User: My target is a cytosolic fatty-acid binding protein from Autobranchia, a group of bivalves, and I have a 67-residue minibinder for it.

Target sequence: MALDSIVDLLGGKWKLDRSENFDNFLKEMGLNVVFRKMAGAAKPCIEVKVEDGVVKIISKVSFFNKVMTIRLDEEYKETFDGLEMNCHSRWENGKLITEAIPAGEGKGKPQTFIRERVNDELVQTMTVGDVICTRVFKPCD

Starting binder: SKPITREELEEQLRLFSKKVPVDLRLALRMFEKALKEAEKEGMDPSEFRHQVRLLREYIKEQEAKAQ

Computed backbone of the complex, before any changes:
């Protein structure tokens, strides 16, 4: 089943190891150079788990966290940074794919997230506009 | 280049929080640390100082609203 496969391949705790094109991704999201330097210096951990039939992605820096809830094969709403997004997620060929589109009146851009297991690493690909960013995490524990 | 406005800082903070799980106090600490490092290295930190000042004012106002 999809949720079992997600737990088997992506589940657990992961620490950011490296990023590719993250500065340009942040620039496309509208961050100025000061905030891009601060964001680029952060080294979050993430935990991937399944609870109550949904996927939870918990990102942590120090004692603070954010939770992203992912529902498979249905339209759902999720709030990103105070903006409501219309989302759809699917599990396809070992990839957890989320497409998020701003839900009306706020400022925001469509974003795509792809998470997959490559060998012993969790690879997250984030796309906004023409910018593709890759963040690679290694197991931690 | 012109200094950012308070409104621009608030938007920057909102965008920053999308990618870094922080509260306002942690964000301020990260900025203050970066400012100290820039000053120690002899870089011109004027934009960092400006943004730290705006963030402190913003935090002070948010804490007053929460009272």
């Amino acid at each position: 089943m999809a949720l079992d496969s997600i737990v088997d391949l992506l589940g657990g705790k992961w620490k950011l190891d490296r990023s590719e094109n993250f500065d340009n991704f942040l620039k496309e999201m509208g961050l100025n150079v000061v905030f891009r330097k601060m964001a680029g210096a952060a080294k979050p951990c993430i935990e991937v788990k399944v609870e109550d039939g949904v996927v939870k992605i918990i990102s942590k820096v120090s004692f603070f966290n954010k939770v992203m809830t992912i529902r498979l094969d249905e339209e759902y709403k999720e709030t990103f940074d105070g903006l409501e997004m219309n989302c759809h997620s699917r599990w396809e060929n070992g990839k957890l794919i989320t497409e998020a589109i701003p839900a009306g009146e706020g400022k925001g851009k469509p974003q795509t997230f792809i998470r997959e297991r490559v060998n012993d690493e969790l690879v997250q690909t984030m796309t906004v506009g023409d910018v593709i960013c890759t963040r690679v995490f290694k197991p931690c524990d | 280049s012109k200094p950012i406005t308070r409104e621009e800082l608030e938007e920057q903070l909102r965008l920053f929080s999308k990618k870094v799980p922080v509260d306002l106090r942690l964000a301020l600490r990260m900025f203050e640390k970066a400012l100290k490092e820039a000053e120690k290295e002899g870089m011109d930190p004027s934009e960092f100082r400006h943004q730290v000042r705006l963030l402190r004012e913003y935090i002070k106002e948010q804490e007053a609203k929460a009272q």

What is the site like?

Expert: It includes a largely hydrophobic helical surface, with target Val34, Phe35 and Met38, and nearby strands and loops bearing Phe64, Phe80 and Asp81. All structures and outcomes here are computed predictions about the interface, not measurements. Each mutant is compared with the reference, the best design so far.

User: What does Leu26Ile + Phe31Met do to the binder?

Expert: It ranks far lower than the start, which remains the reference. Binder Leu26 originally rests against target Phe64, and binder Phe31 against target Val34, Phe35 and Met38. The mutant cannot be placed reliably, and this comparison does not separate the changes.

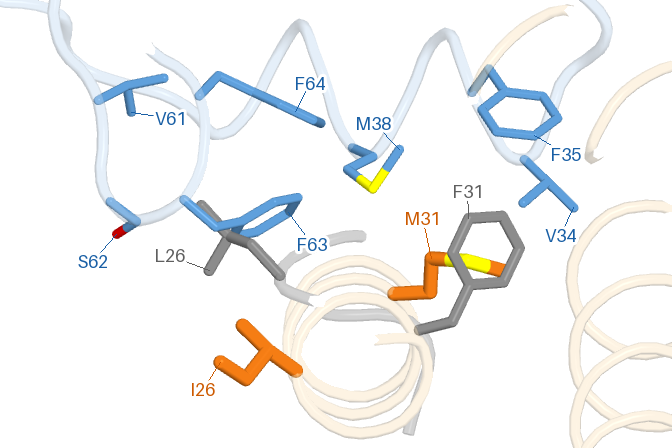
Leu26Ile + Phe31Met near target Val34, Phe35, Met38 and Phe64, with old side chains gray, new ones orange and target residues blue. Only one of the repeated predictions is pictured each time, with dashes for its possible hydrogen bonds; the discussion ignores those that don't recur across predictions.

User: What about Phe16Tyr + Phe31Pro?

Expert: The calculation strongly disfavors it. Both phenylalanines contact target Phe35 and Met38 in the reference, whereas the mutant has no dependable binding geometry. Proline may disrupt the binder's second helix, though the tyrosine could also contribute.

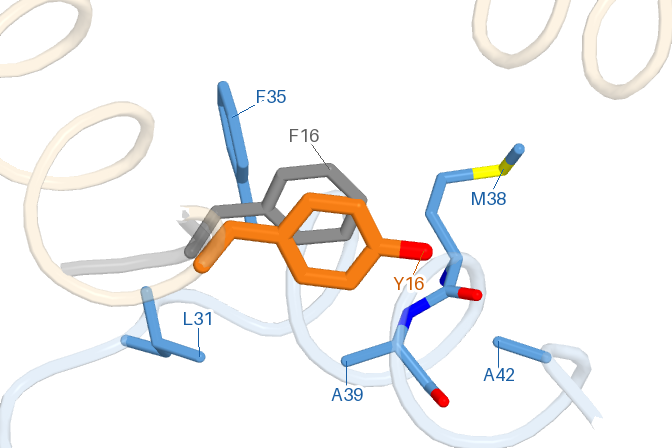
Phe16Tyr, overlaid on the earlier pose, beside target Leu31, Phe35 and Met38.

User: And Lys18Leu?

Expert: This is predicted to be beneficial and becomes the reference. In the first helix, the lysine only grazes target Asp81, and the leucine only grazes target Phe63. The binder shifts, bringing its Phe16 against target Leu31, while its Gln12 loses packing with target Asn32. The benefit may come from this repositioning, since the leucine's own contacts explain little.

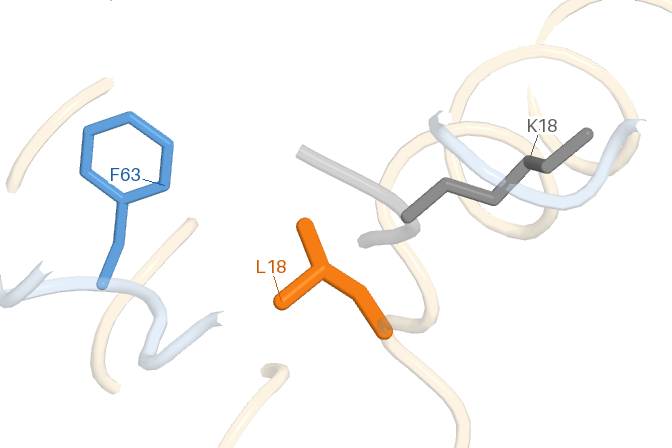
Lys18Leu near target Phe63, with the old binder overlaid on the new pose.

User: How does Phe16Tyr fare alone?

Expert: It ranks lower, so phenylalanine stays. Binder Phe16 reaches target Leu31, Phe35 and Phe63, but tyrosine retains only Phe35, and binder Leu15 leaves target Leu83. The added hydroxyl probably fits poorly in these nonpolar surroundings.

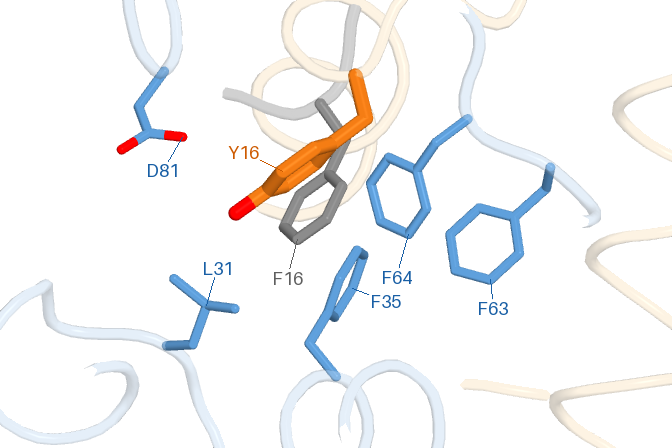
Phe16Tyr among target Leu31, Phe35 and Phe63.

User: What happens with Glu37Tyr?

Expert: The modelled interface deteriorates, and the change is dropped. The second-helix glutamate brushes target Lys37, while tyrosine finds no consistent partner. The binder also moves, its Phe16 trading target Leu31 and Phe63 for Met38. Losing a negative charge near the lysine may matter.

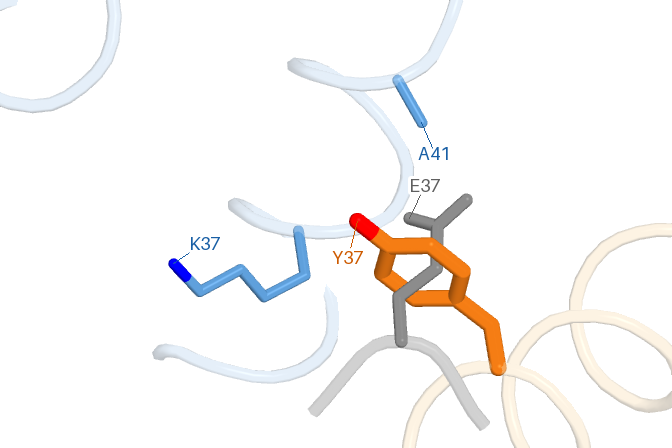
Glu37Tyr near target Lys37 and Ala41.

User: And Leu13Gln + Arg14Lys?

Expert: The pair is predicted to be strongly deleterious and is not kept. In the reference's first helix, Leu13 lies against target Phe35, and Arg14 skims target Asp81 and Gly82. The mutant's placement is too uncertain for contacts to explain the drop.

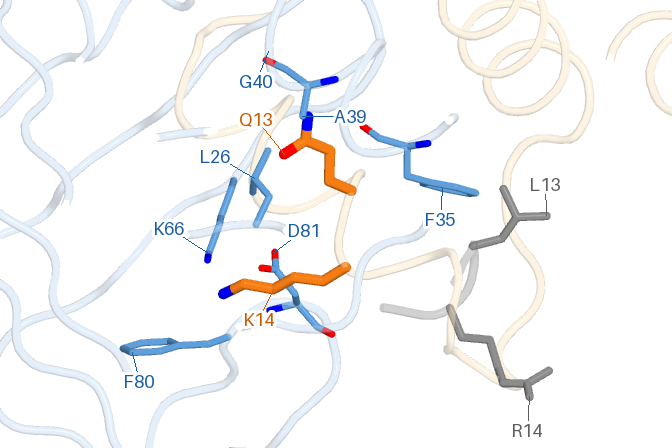
Leu13Gln + Arg14Lys, overlaid on the earlier pose, near target Phe35 and Asp81.

User: What about Phe31Met by itself?

Expert: It ranks higher and joins Lys18Leu in the reference. Methionine keeps the ring's target partners, Val34, Phe35 and Met38, while the binder shifts so that its Leu15 meets target Leu31 and its Phe16 meets target Met38. A flexible hydrophobic chain may fit this surface more easily. That casts suspicion on Leu26Ile in the first mutant, although the background differs.

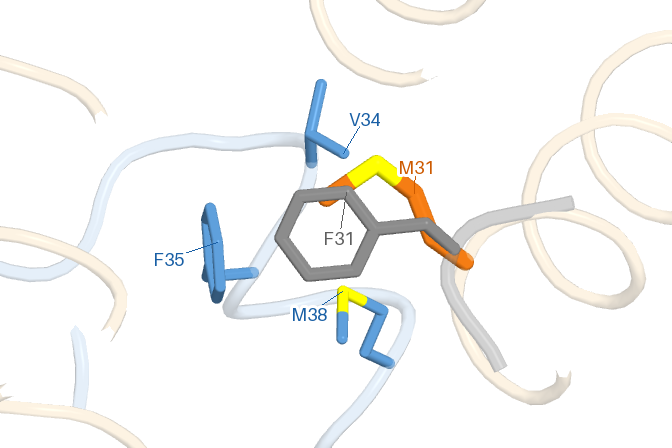
Phe31Met against target Val34, Phe35 and Met38.

User: What does Met43Glu do?

Expert: It is predicted to be neutral, so methionine stays. This binder loop position exchanges packing against target Lys37 for a salt bridge with it. The cost of stripping water from the charges may offset their attraction.

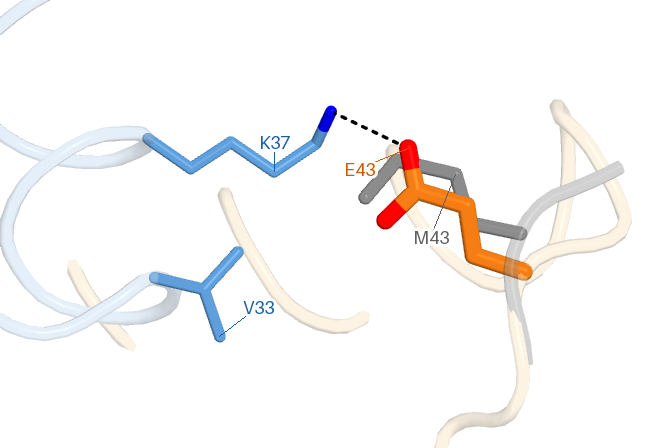
Met43Glu beside target Val33 and Lys37.

User: And Asp23Phe?

Expert: The calculation disfavors it, leaving the reference unchanged. Either side chain in this binder loop contacts target Phe64, but the mutant's Pro21 loses target Asn65. The ring adds no new partner and may disturb the loop.

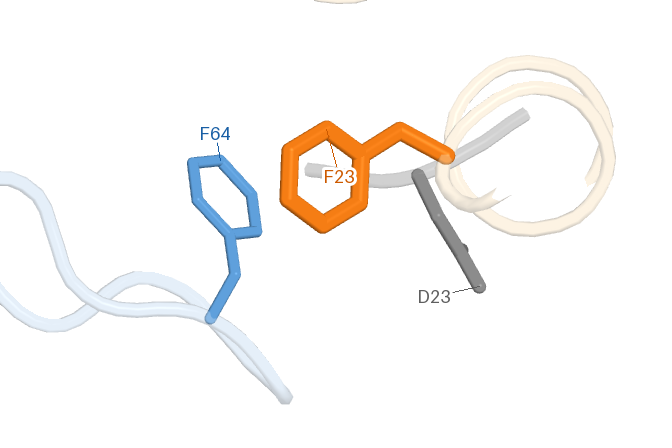
Asp23Phe beside target Phe64.

User: How about Lys19Val?

Expert: The modelled interface improves, and valine is carried forward. At the end of the first helix, lysine touches target Met29 and hydrogen-bonds to target Gln111. Valine gives up that bond and nestles against target Phe22, Leu26 and Met29, a hydrophobic cluster that plausibly suits it better than a charged chain.

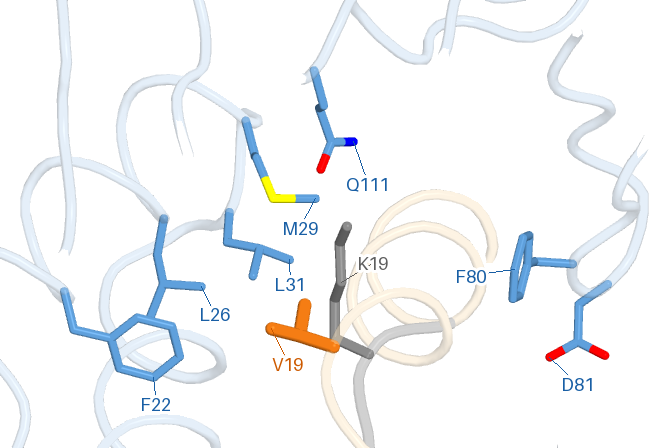
Lys19Val among target Phe22, Leu26, Met29 and Gln111.

User: What is the effect of Gln12Ile + Val20Ile?

Expert: This mutant ranks far lower and is set aside. In the reference, binder Gln12 hydrogen-bonds to the backbone of target Gly30 and Asn32, and binder Val20 sits against target Ala39 and Ala42. An isoleucine side chain cannot make those bonds, and might crowd the alanines at position 20. With no reliable mutant complex, either explanation remains possible.

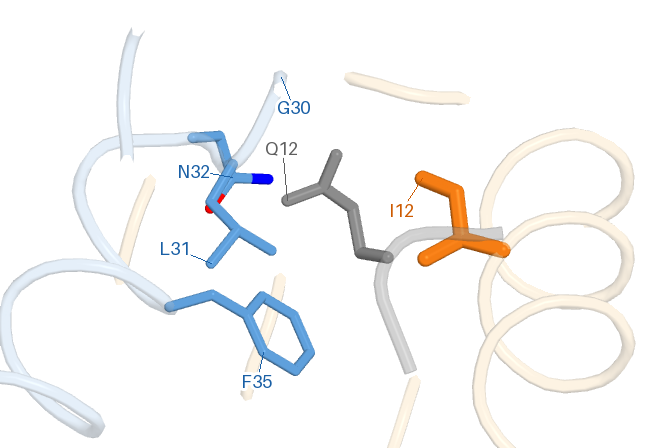
Gln12Ile, overlaid on the earlier pose, near target Gly30, Leu31, Asn32 and Phe35.

User: And Phe16Val + Asp23Pro?

Expert: The pair is favored, and both changes enter the reference. Binder Val16 keeps target Phe35 and Met38 and exchanges Ala39 for Leu31; binder Pro23 retains target Phe64. Binder Leu15, Ser17 and Leu18 gain target Lys107, Phe80 and Met85, respectively, though binder Pro21 and Leu26 lose some packing. Valine may let the helix settle closer and proline may steady the loop, but neither is tested alone.

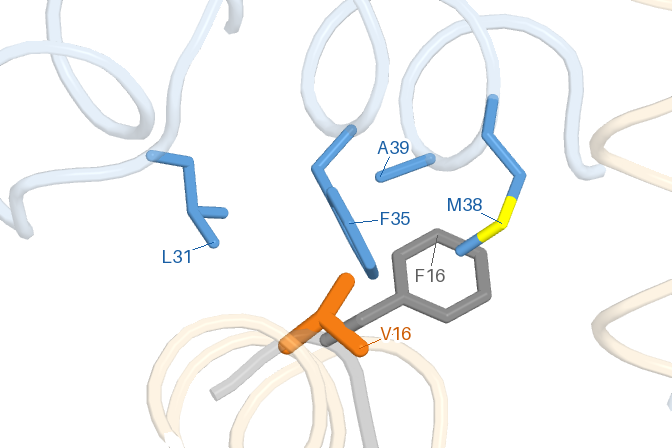
Phe16Val among target Leu31, Phe35, Met38 and Ala39.

User: What about Leu13Asn?

Expert: It ranks about the same, and leucine is retained. Asparagine preserves the contact with target Phe35 and adds a hydrogen bond to target Asp81. Position 13 therefore seems able to tolerate a polar residue, at least in this background.

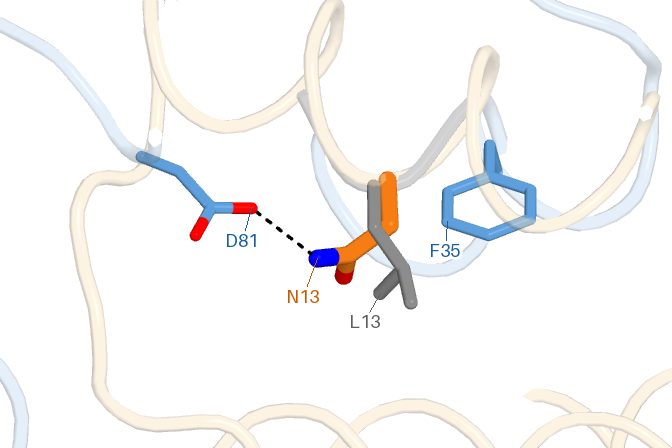
Leu13Asn near target Phe35 and Asp81.

User: And Val22Lys?

Expert: This change is predicted to be deleterious and is left out. The loop valine lies against target Val61 and Phe64, whereas lysine forms a salt bridge with target Asp81. Binder Leu15, Leu18 and Val20 also lose contacts. The charge pair and some new packing elsewhere apparently fail to compensate.

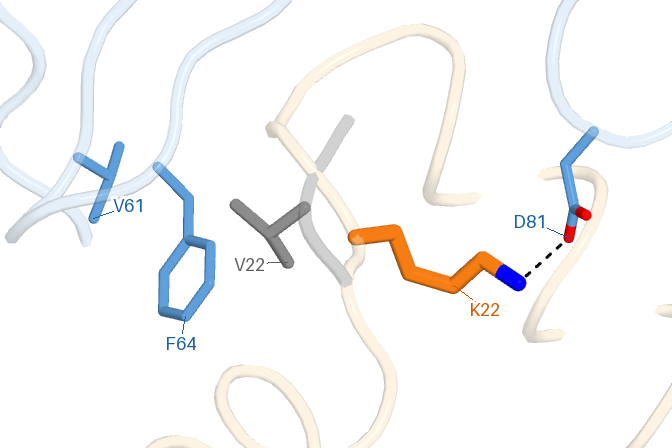
Val22Lys with target Val61, Phe64 and Asp81.

User: How does Arg14Lys do alone?

Expert: The prediction is neutral, so arginine stays. Lysine keeps target Leu83 but loses Asp81, and binder Glu11 loses its hydrogen bond to the backbone of target Lys107. This tolerance points toward Leu13Gln in the earlier pair, but only tentatively, since the reference has changed and asparagine is accepted there.

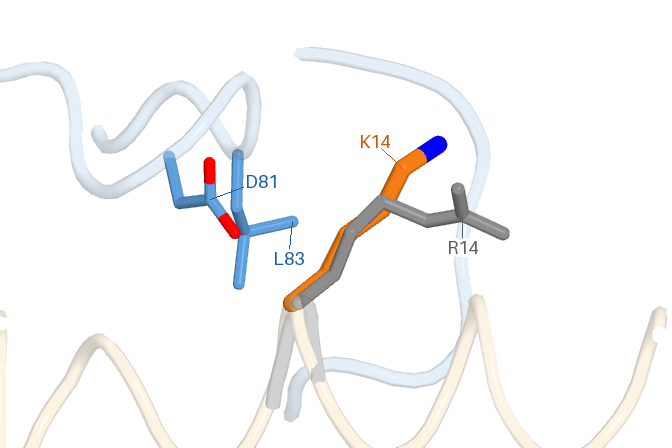
Arg14Lys beside target Asp81 and Leu83.

User: What happens with Ser17Met + Pro21Trp?

Expert: The modelled interface deteriorates, and neither change is kept. Binder Ser17 hydrogen-bonds to the backbone of target Phe80, while methionine simply touches target Asp81. Tryptophan keeps proline's contact with target Lys66 and adds Ser59, Met68 and Phe80. The broader contact may not repay the lost hydrogen bond or loop rigidity.

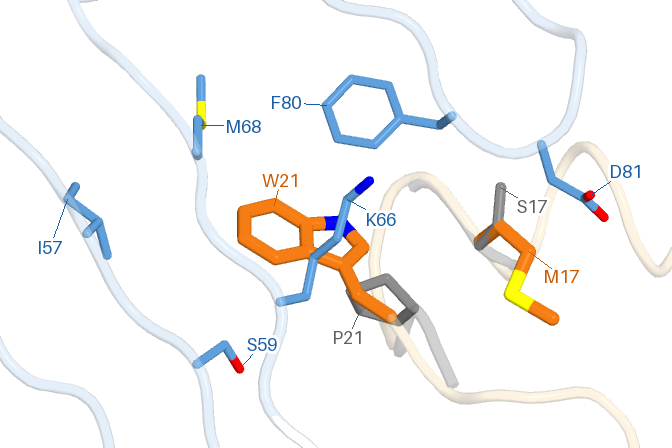
Ser17Met + Pro21Trp near target Ser59, Lys66, Met68, Phe80 and Asp81.

User: And Phe48Leu + Gln51Arg?

Expert: It is heavily disfavored, so the reference stands. In the binder's third helix, Phe48 covers target Val33, Val34 and Lys37, and Gln51 hydrogen-bonds to target Asn32. The mutant has no trustworthy placement; reduced hydrophobic coverage, a disrupted hydrogen bond or both could be responsible.

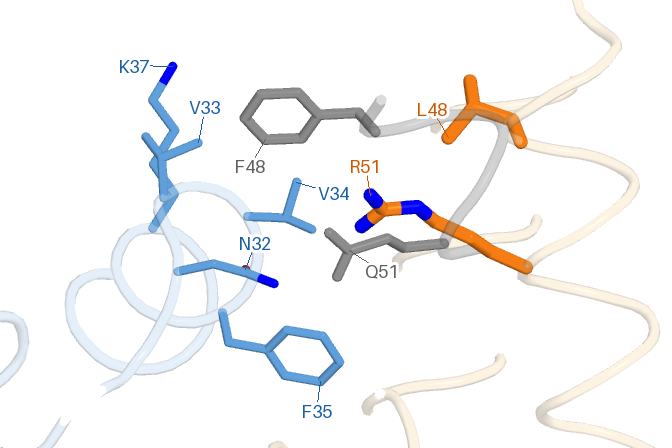
Phe48Leu + Gln51Arg near target Asn32, Val33, Val34 and Lys37.

User: What about Pro23Lys + Leu26Glu?

Expert: It ranks lower and is not adopted. Lysine still meets target Phe64, as proline does, but binder position 26 abandons target Val61, Ser62 and Phe63 for Phe64. Binder Ser17 and Leu18 lose packing with target Phe80 and Met85, respectively. A charge on this nonpolar patch or a looser loop could explain the result.

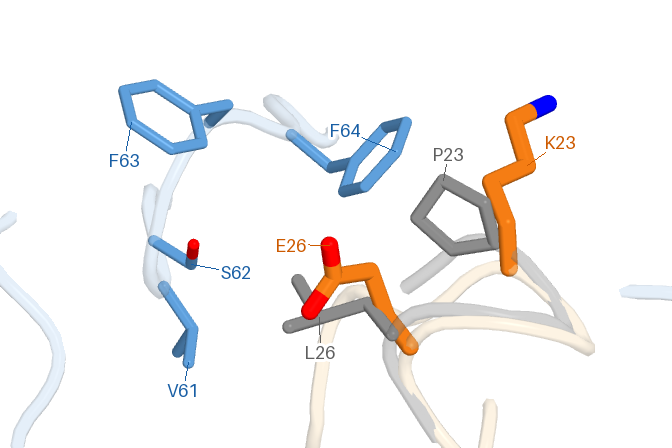
Pro23Lys + Leu26Glu beside target Val61, Ser62, Phe63 and Phe64.

User: Which design is best overall?

Expert: The binder carrying Phe16Val + Lys18Leu + Lys19Val + Asp23Pro + Phe31Met. It ranks far higher than the start, and its interface is confidently predicted.

Final binder: SKPITREELEEQLRLVSLVVPVPLRLALRMMEKALKEAEKEGMDPSEFRHQVRLLREYIKEQEAKAQ

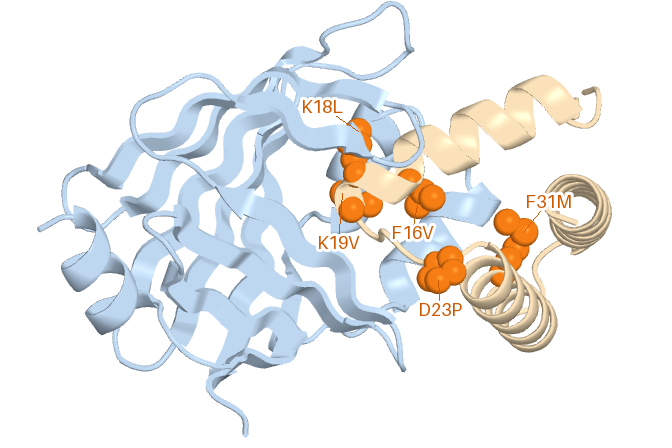
The final complex, with the target pale blue, the binder pale orange and side chains that differ from the start as orange spheres.

User: What does this target want from a binder?

Expert: The predictions favor compact or flexible hydrophobic side chains against the target's helices: binder Val16 and Met31 on target Phe35 and Met38, and binder Val19 on target Leu26 and Met29. Binder Leu18 ends up against target Met29, Phe80, Leu83 and Met85, while binder Val22, Pro23 and Leu26 cover the target stretch from Val61 to Phe64.

They also favor keeping the binder's aromatic Phe48 and its hydrogen-bonding Gln12, Ser17 and Gln51, although that evidence comes from paired changes. Binder positions 13, 14 and 43 allow some variation.

In the binder, the calculation disfavors tyrosine at 16 or 37, phenylalanine at 23 and lysine at 22, along with the pairs that put proline at 31 or replace Leu26. Added salt bridges bring no predicted gain here, so the predictions favor well-fitted nonpolar packing with the hydrogen bonds to the target's backbone left intact.